# Tuning a minibinder against a FeoA-like domain, swap by swap

A phenylalanine sat on a strand of the target, with a glycine on one side, a leucine on the other and a helix nearby. That target was a ferrous iron transporter FeoA-like domain-containing protein, and its partner was a 72-residue minibinder.

Target sequence: MSAFTLDRLSQGREAVIKRLLPDSLPFRQKLLAMGMTPGCKLTVMQIAPLGDPIEINLRGFLLCLRRREAAAIEVEVVA

Starting binder: DPHTILYVTAIFSRDGKDVNFYVKQSDSPDVDHVPIRANPGDSAAALRRHVEEIIAALKREFPNVRAAIRDQ

Computed backbone of the complex, before any changes:
């Protein structure tokens, strides 16, 4: 069973962070510094033409993720 | 690792609507740069509270955090 990760979201989609996956361990401090904690709601604002970076709005704050970082963040899509 | 020190420096822009985090683990040569921007309608005070929450979360995850907040 594979997790649904942030890098799979389309532009304009909303999601809630479910957890940081084990693959995040080498850069988990960076993700936490972005405010990426379980229960936080985010919206994908823009995705660059090559799929990287991904700009998100997290609790009213704009930040950018590399695709590999987004792939380590499990999310649940908000309908 | 209980021996690793996490160094965190948060530098706010002059208007307080941007912050740059610099995050380094003591046992790594790498420095992570995390820029965060407030949306146009958000206040500088809200961003500062967000930064303080982030530092608190880092302190919960890592036993040895050395944090500094600075203004440009």
């Amino acid at each position: 069973m594979s997790a649904f990760t942030l890098d799979r979201l389309s532009q304009g989609r909303e999601a809630v962070i479910k957890r940081l996956l084990p693959d995040s361990l080498p850069f988990r401090q960076k993700l936490l510094a972005m405010g990426m904690t379980p229960g936080c709601k985010l919206t994908v604002m823009q995705i660059a033409p090559l799929g990287d970076p991904i700009e998100i709005n997290l609790r009213g704050f704009l930040l950018c993720l590399r695709r590999r970082e987004a792939a380590a963040i499990e999310v649940e899509v908000v309908a | 690792d209980p021996h690793t020190i996490l160094y965190v420096t948060a530098i706010f822009s002059r208007d307080g609507k941007d912050v740059n985090f610099y995050v380094k683990q003591s046992d790594s040569p790498d420095v992570d740069h995390v820029p965060i921007r407030a949306n146009p309608g958000d206040s500088a005070a809200a961003l500062r509270r967000h930064v303080e929450e982030i530092i608190a979360a880092l302190k919960r995850e890592f036993p040895n955090v050395r944090a500094a907040i600075r203004d440009q």

All structures and binding effects here were computed, not measured. Each step made one or two swaps in the parent, meaning the best binder so far. The starting binder had no reliable placement on the target, whether near that phenylalanine, F61, or elsewhere, so its contacts were unknown.

## Step 1: V23Y

V23Y, in the binder's second strand, was predicted to be unfavorable for binding. It replaced a compact, strand-friendly valine with a large aromatic ring. Neither version settled convincingly on the target, so no contact explained the drop. The parent stayed.

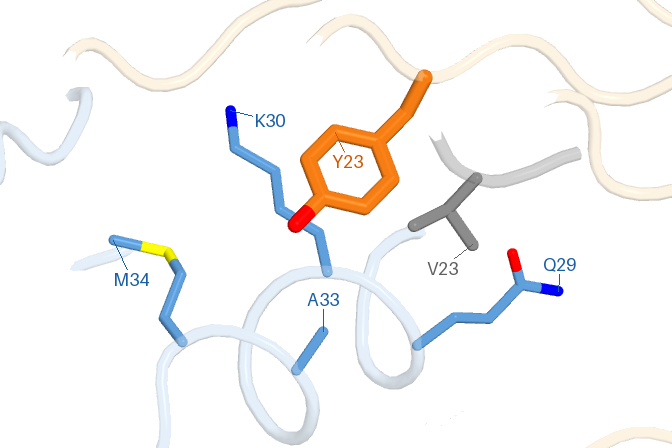
V23Y, with the old side chain in gray, the new one in orange, and target residues Q29, K30, A33 and M34 in blue. These views use one predicted model apiece and draw its polar contacts as dashes; the text follows the consensus of the predictions, so the two can differ.

## Step 2: D32W

When the binder carried D32W, its predicted affinity fell. The third strand lost a small acidic side chain and took on a bulky, mostly nonpolar one. Either change might have mattered, but the docking was uncertain before and after. D32 was kept.

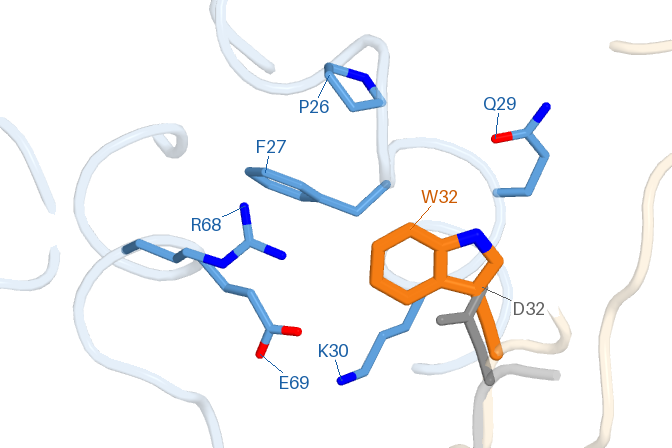
D32W beside target residues P26, F27, Q29, K30, R68 and E69.

## Step 3: S26D

As for S26D, the binder was predicted to hold the target about as tightly as the parent did. The new aspartate sat in a loop and made no consistent contact with the target, which may be why its charge mattered little. The swap was not carried forward.

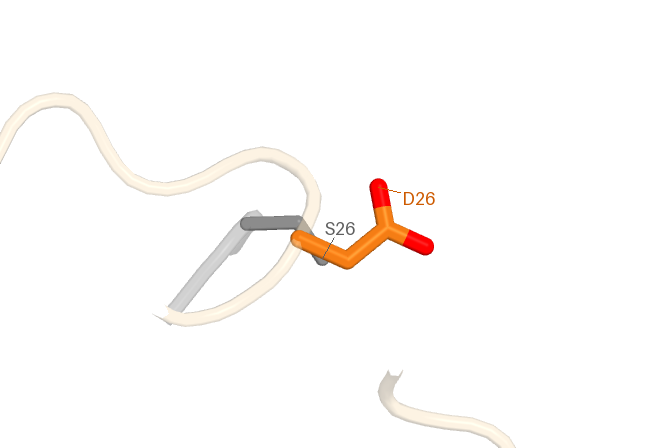
S26D, with no target residue close enough to be drawn.

## Step 4: I54V

Relative to the parent, I54V made the modelled interaction neither stronger nor weaker. This swap in the binder's helix trimmed one carbon while preserving a branched, hydrophobic side chain. The placement remained unresolved, and the parent stayed.

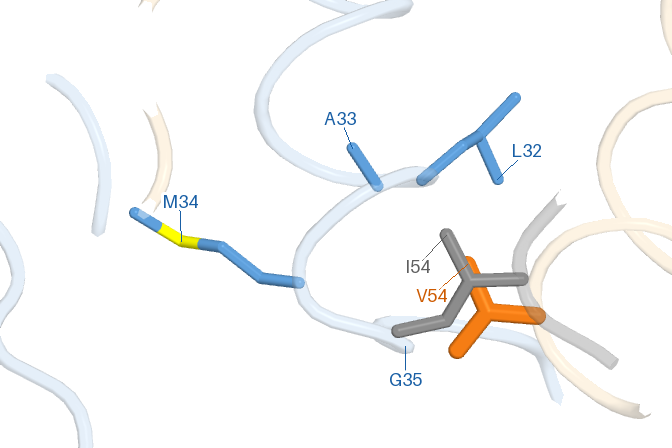
I54V near target residues L32, A33, M34 and G35.

## Step 5: Q25M and I54W

Together, Q25M and I54W came out unfavorable for predicted binding. A second-strand amide became a flexible nonpolar chain, while the helix gained a large indole ring. With no dependable complex on either side of the comparison, and both swaps made at once, neither could take the blame. Both were dropped.

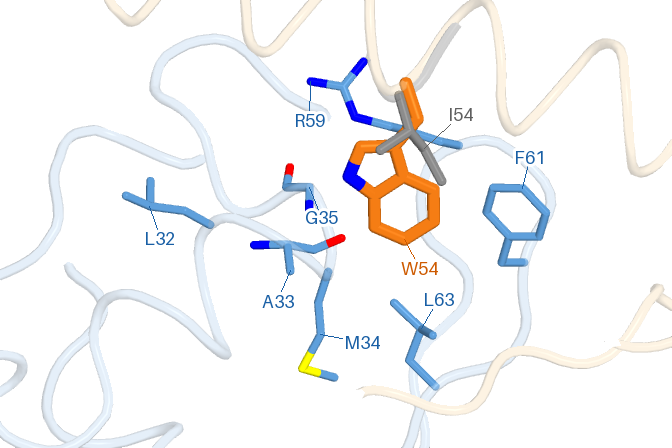
I54W near target residues including L32, M34 and F61, with the old binder laid onto the new pose.

## Step 6: Q25S

With Q25S in the binder, predicted affinity held about steady. Serine kept this strand position polar but shortened its reach, and it found no lasting partner on the target. The parent retained its glutamine.

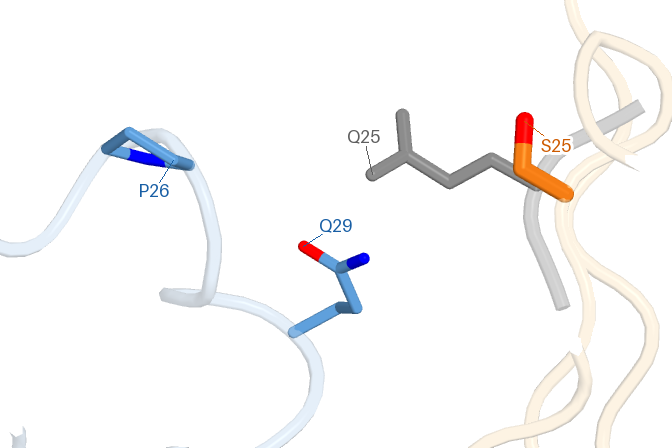
Q25S near target residues P26 and Q29.

## Step 7: E61Q

In the case of E61Q, the binder was predicted to grip the target more loosely. Glutamine is close to glutamate in size but is neutral, so the result hinted that negative charge was useful at this helix position. Neither model was certain enough to identify a partner for it. E61 stayed.

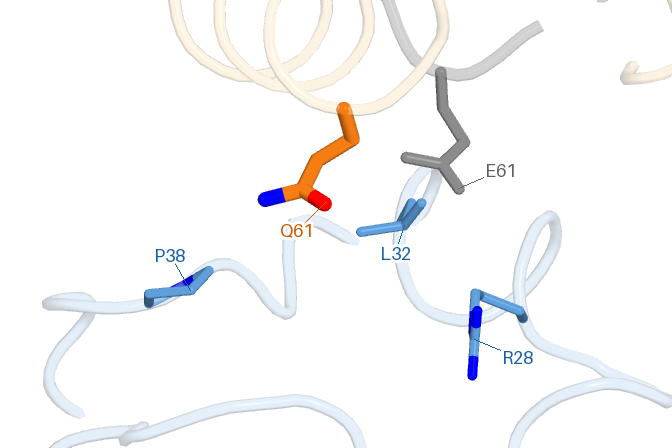
E61Q beside target residues R28, L32 and P38.

## Step 8: I54K

Compared with the parent, I54K weakened the computed interaction and was discarded. Again there were no trustworthy contacts to read. Still, valine had been tolerated at this helix position, whereas lysine and the pair containing tryptophan had fared worse, suggesting a preference for a modest hydrophobic side chain.

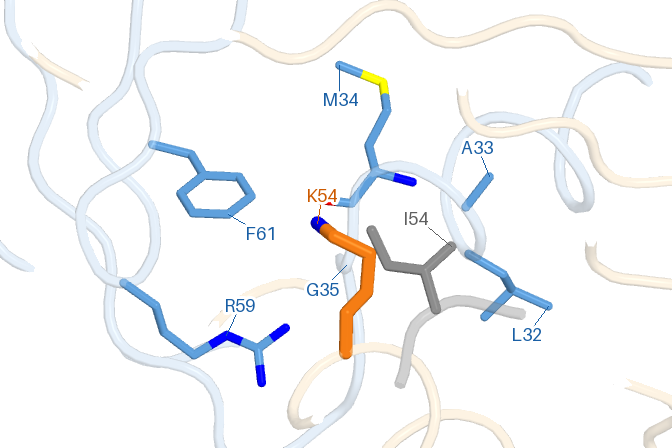
I54K near target residues L32, A33, M34, G35, R59 and F61.

## Step 9: Q25L

Q25L had essentially no effect on predicted binding. The leucine rested against Q29 in the target's helix, where a glutamine's carbon stem can offer some nonpolar surface. That contact brought no evident advantage, and the swap was left behind.

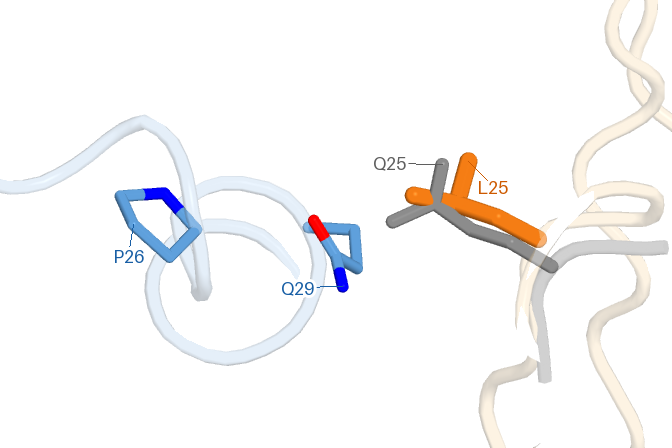
Q25L beside target residues P26 and Q29.

## Step 10: L6M and F62Y

When the binder carried L6M and F62Y, its expected affinity stayed about level. Both swaps were conservative: a more flexible hydrophobic chain in the first strand, and a hydroxyl added to a loop's aromatic ring. The binder still lacked a clear placement, and neither was kept.

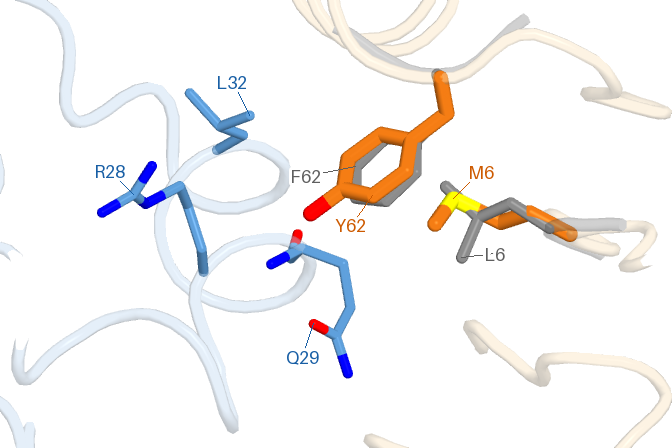
F62Y and L6M near target residues R28, Q29 and L32.

## Step 11: L6S

As for L6S, the prediction was looser binding than the parent's. Methionine had preserved this strand position's hydrophobic bulk, whereas serine removed most of it. That could have cost packing within the binder or against the target, but the uncertain complexes could not say. L6 remained.

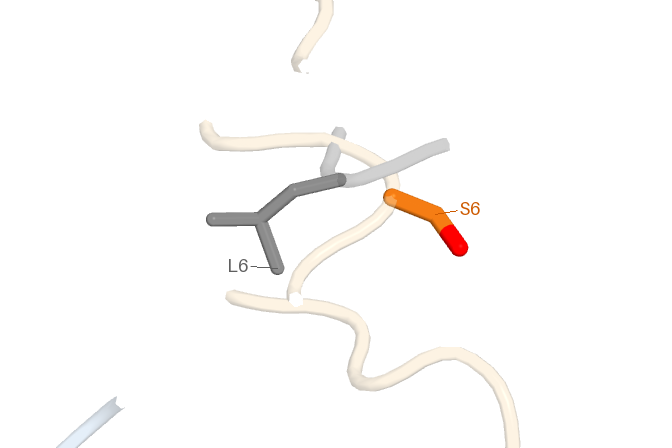
L6S, with the old binder laid onto the new pose and no target residue near enough to be drawn.

## Step 12: Q25E and N39A

Relative to the parent, Q25E with N39A left the predicted interaction about as strong. The strand's new glutamate only grazed target Q29. The alanine, in a binder loop, made a backbone-to-backbone hydrogen bond with target G60 and nestled against G60 and L62. These contacts did not translate into a gain for the pair, so the parent stayed.

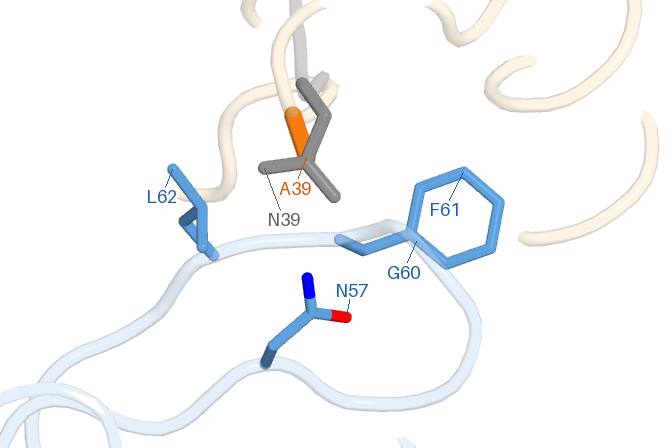
N39A beside target residues N57, G60, F61 and L62.

## Step 13: H50N

H50N was computed to be unfavorable for binding. Asparagine can hydrogen-bond, as histidine can, but it offered the binder's helix no flat ring for packing. Lost surface was only a possible explanation, since neither version docked reliably. H50 was retained.

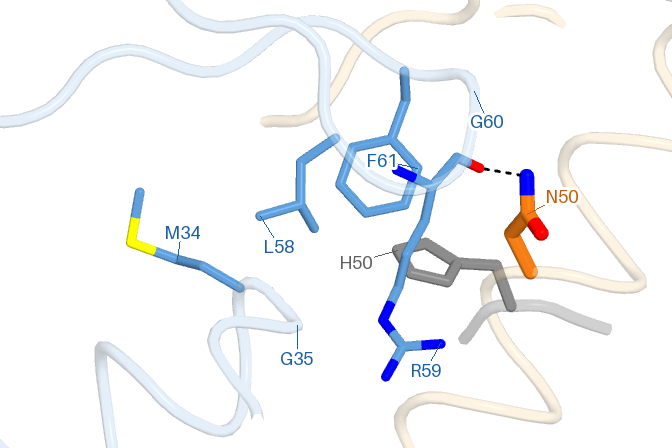
H50N near target residues M34, G35, L58, R59, G60 and F61.

## Step 14: V23L and R37M

With V23L and R37M in the binder, predicted affinity rose. Where the parent had no settled position, this variant had a readable interface. L23, in the second strand, lay against Q29 and A33 of the target's helix. M37, in the third, made a main-chain hydrogen bond with the backbone of target L62.

Leucine's longer reach may have helped it meet the small alanine. A backbone bond needs no particular side chain, but removing arginine's charge might have eased the approach to a site bearing several basic residues. Neither swap was tested alone, and both entered the new parent.

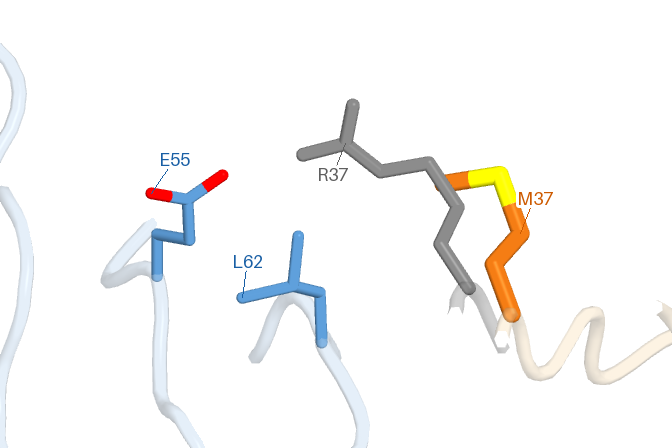
R37M beside target residues E55 and L62.

## Step 15: D18E

On this new parent, D18E was predicted to loosen binding. The original second-strand aspartate had no persistent target contact, yet lengthening it by one carbon left the complex without a reliable arrangement. The contacts did not explain why. D18 stayed.

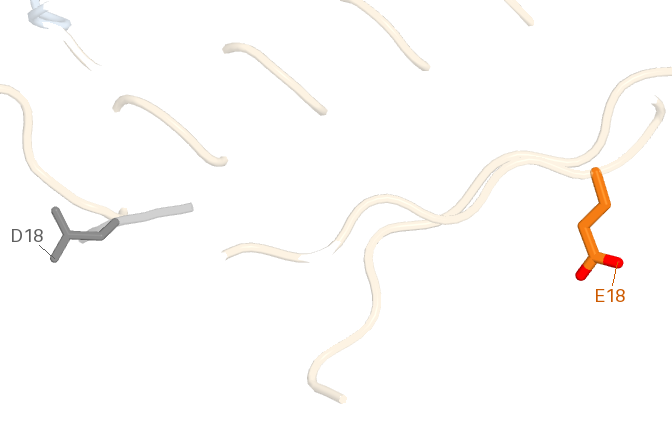
D18E, with the variant laid onto the parent's pose and no target residue close enough to be drawn.

## Step 16: F21V and V34Q

Against the parent, F21V with V34Q made the modelled interaction far weaker. In the parent, F21 on the second strand leaned on target A33, while V34 on the third touched target K30, A33 and M34. After the swaps, the binder no longer docked convincingly.

Shrinking one side chain and making the other polar probably disrupted a hydrophobic patch covering the target's helix, although their separate effects were unknown. Both were rejected.

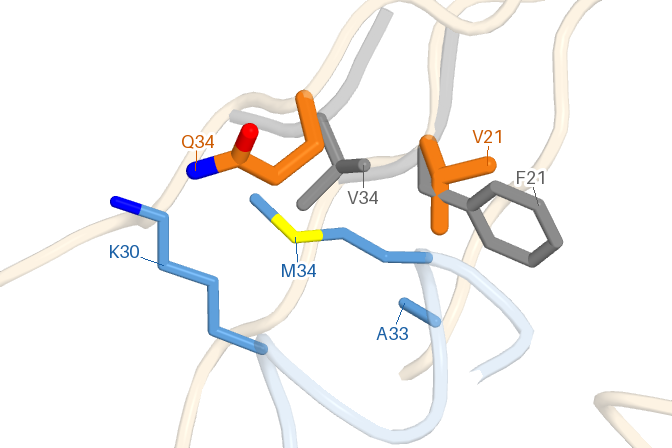
V34Q and F21V near target residues K30, A33 and M34, with the variant laid onto the parent's pose.

## Step 17: D42V

D42V was strongly favorable for predicted binding. The aspartate in this binder loop had merely brushed target G60, whereas valine packed against both G60 and F61.

A carboxylate is costly to pull out of water and gains little from a phenyl ring. Valine likely suited the spot because it could cover that ring, and lie close to the glycine, without burying a charge. D42V joined V23L and R37M in the parent.

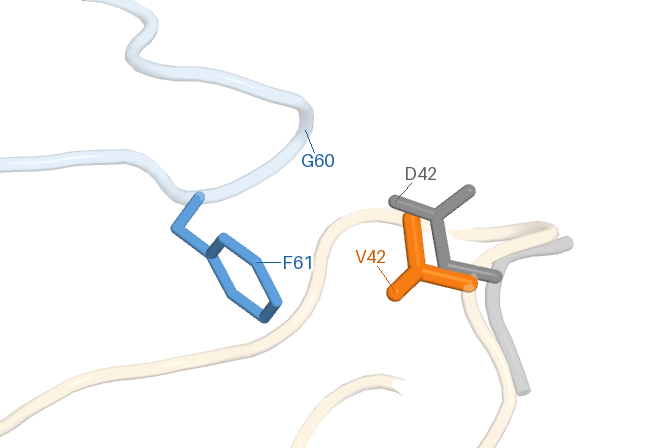
D42V beside target residues G60 and F61.

## Step 18: I36F

When the binder carried I36F, its predicted affinity fell sharply. The third-strand isoleucine had rested on target F61. Phenylalanine kept that contact and also reached target M34 and L63, but elsewhere binder E61 stopped packing against target R28.

The larger ring may have acted as a wedge, shifting the binder at the expense of another part of the interface. Touching more of the target did not guarantee a better fit, and I36 stayed.

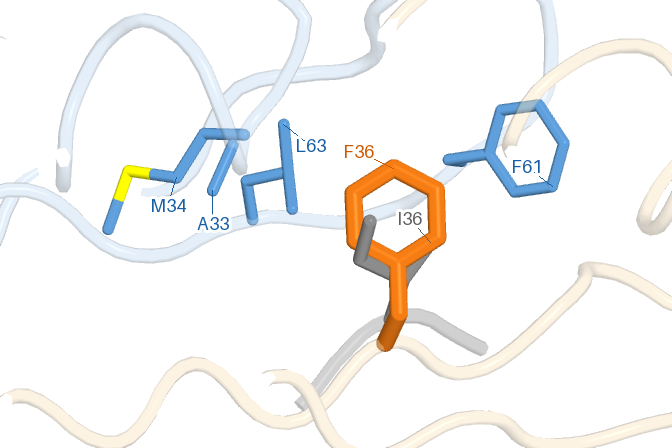
I36F among target residues A33, M34, F61 and L63.

## Step 19: N39A

As for N39A alone, this binder was predicted to hold the target far more tightly, and the swap was kept. The loop's asparagine had packed on target G60 and hydrogen-bonded to that residue's backbone through both its main chain and its side chain. Alanine gave up the side-chain bond, preserved the rest and added packing against target L62. Binder M37 also settled onto L62, while binder I36 and A38 lost their contacts with target F61.

The smaller residue may have let this stretch sit more snugly beside L62. The same swap had brought no gain in step 12, alongside Q25E, so its benefit seemed to depend on the surrounding design.

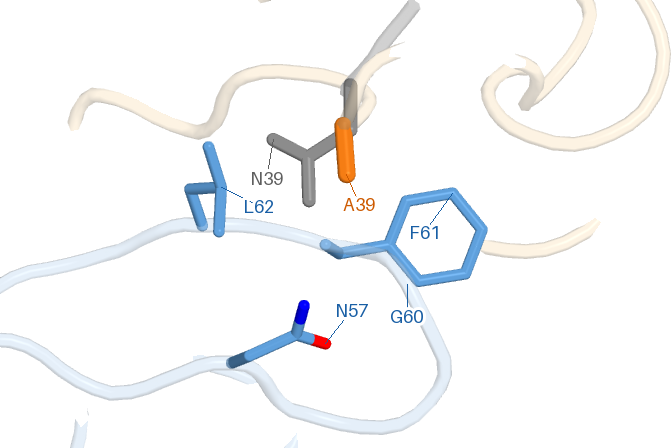
N39A against target residues N57, G60, F61 and L62.

## The resulting design

The best design carried V23L, R37M, N39A and D42V. Its predicted binding was far better than the starting binder's, and its interface was modelled with confidence.

Final binder: DPHTILYVTAIFSRDGKDVNFYLKQSDSPDVDHVPIMAAPGVSAAALRRHVEEIIAALKREFPNVRAAIRDQ

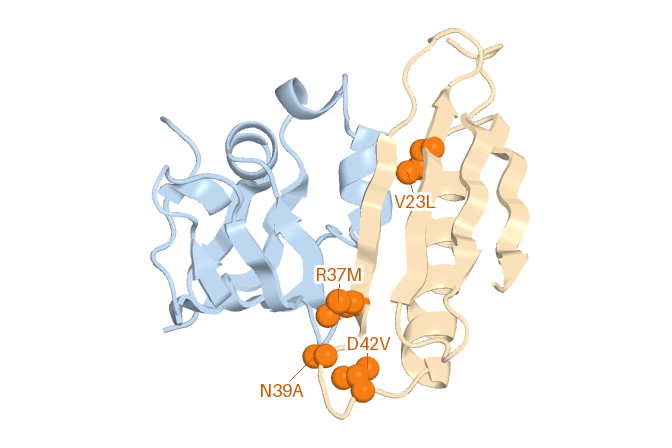
The whole final complex, with the target in pale blue, the binder in pale orange and the side chains that differ from the start as orange spheres.

## What this target wants from a binder

Around target G60, F61 and L62, the predictions favored nonpolar side chains and backbone pairing. The clearest single gains came from valine at binder position 42 and, with the other retained swaps present, alanine at 39. Binder M37 and A39 hydrogen-bonded to the target's backbone, while V42, L47 and the ring-bearing H50 packed on target F61.

Along the target's helix, they favored a hydrophobic cover. Target A33 met the binder's aromatic F21 and its medium-sized L23, V34 and I54. Binder L6, L23, L58 and F62 lay against target Q29, which also hydrogen-bonded with binder Q25 and D32, though position 25 tolerated several replacements in the starting design. An acid was preferred at binder position 61, consistent with its final salt bridge to target R28.

The predictions argued against large aromatics at binder positions 23, 32 and 36, and against serine at 6, glutamate at 18, asparagine at 50 or lysine at 54. They also disfavored neutralizing E61, or shrinking F21 while making V34 polar. Overall, they favored hydrophobic side chains sized to the available space over bulk for its own sake.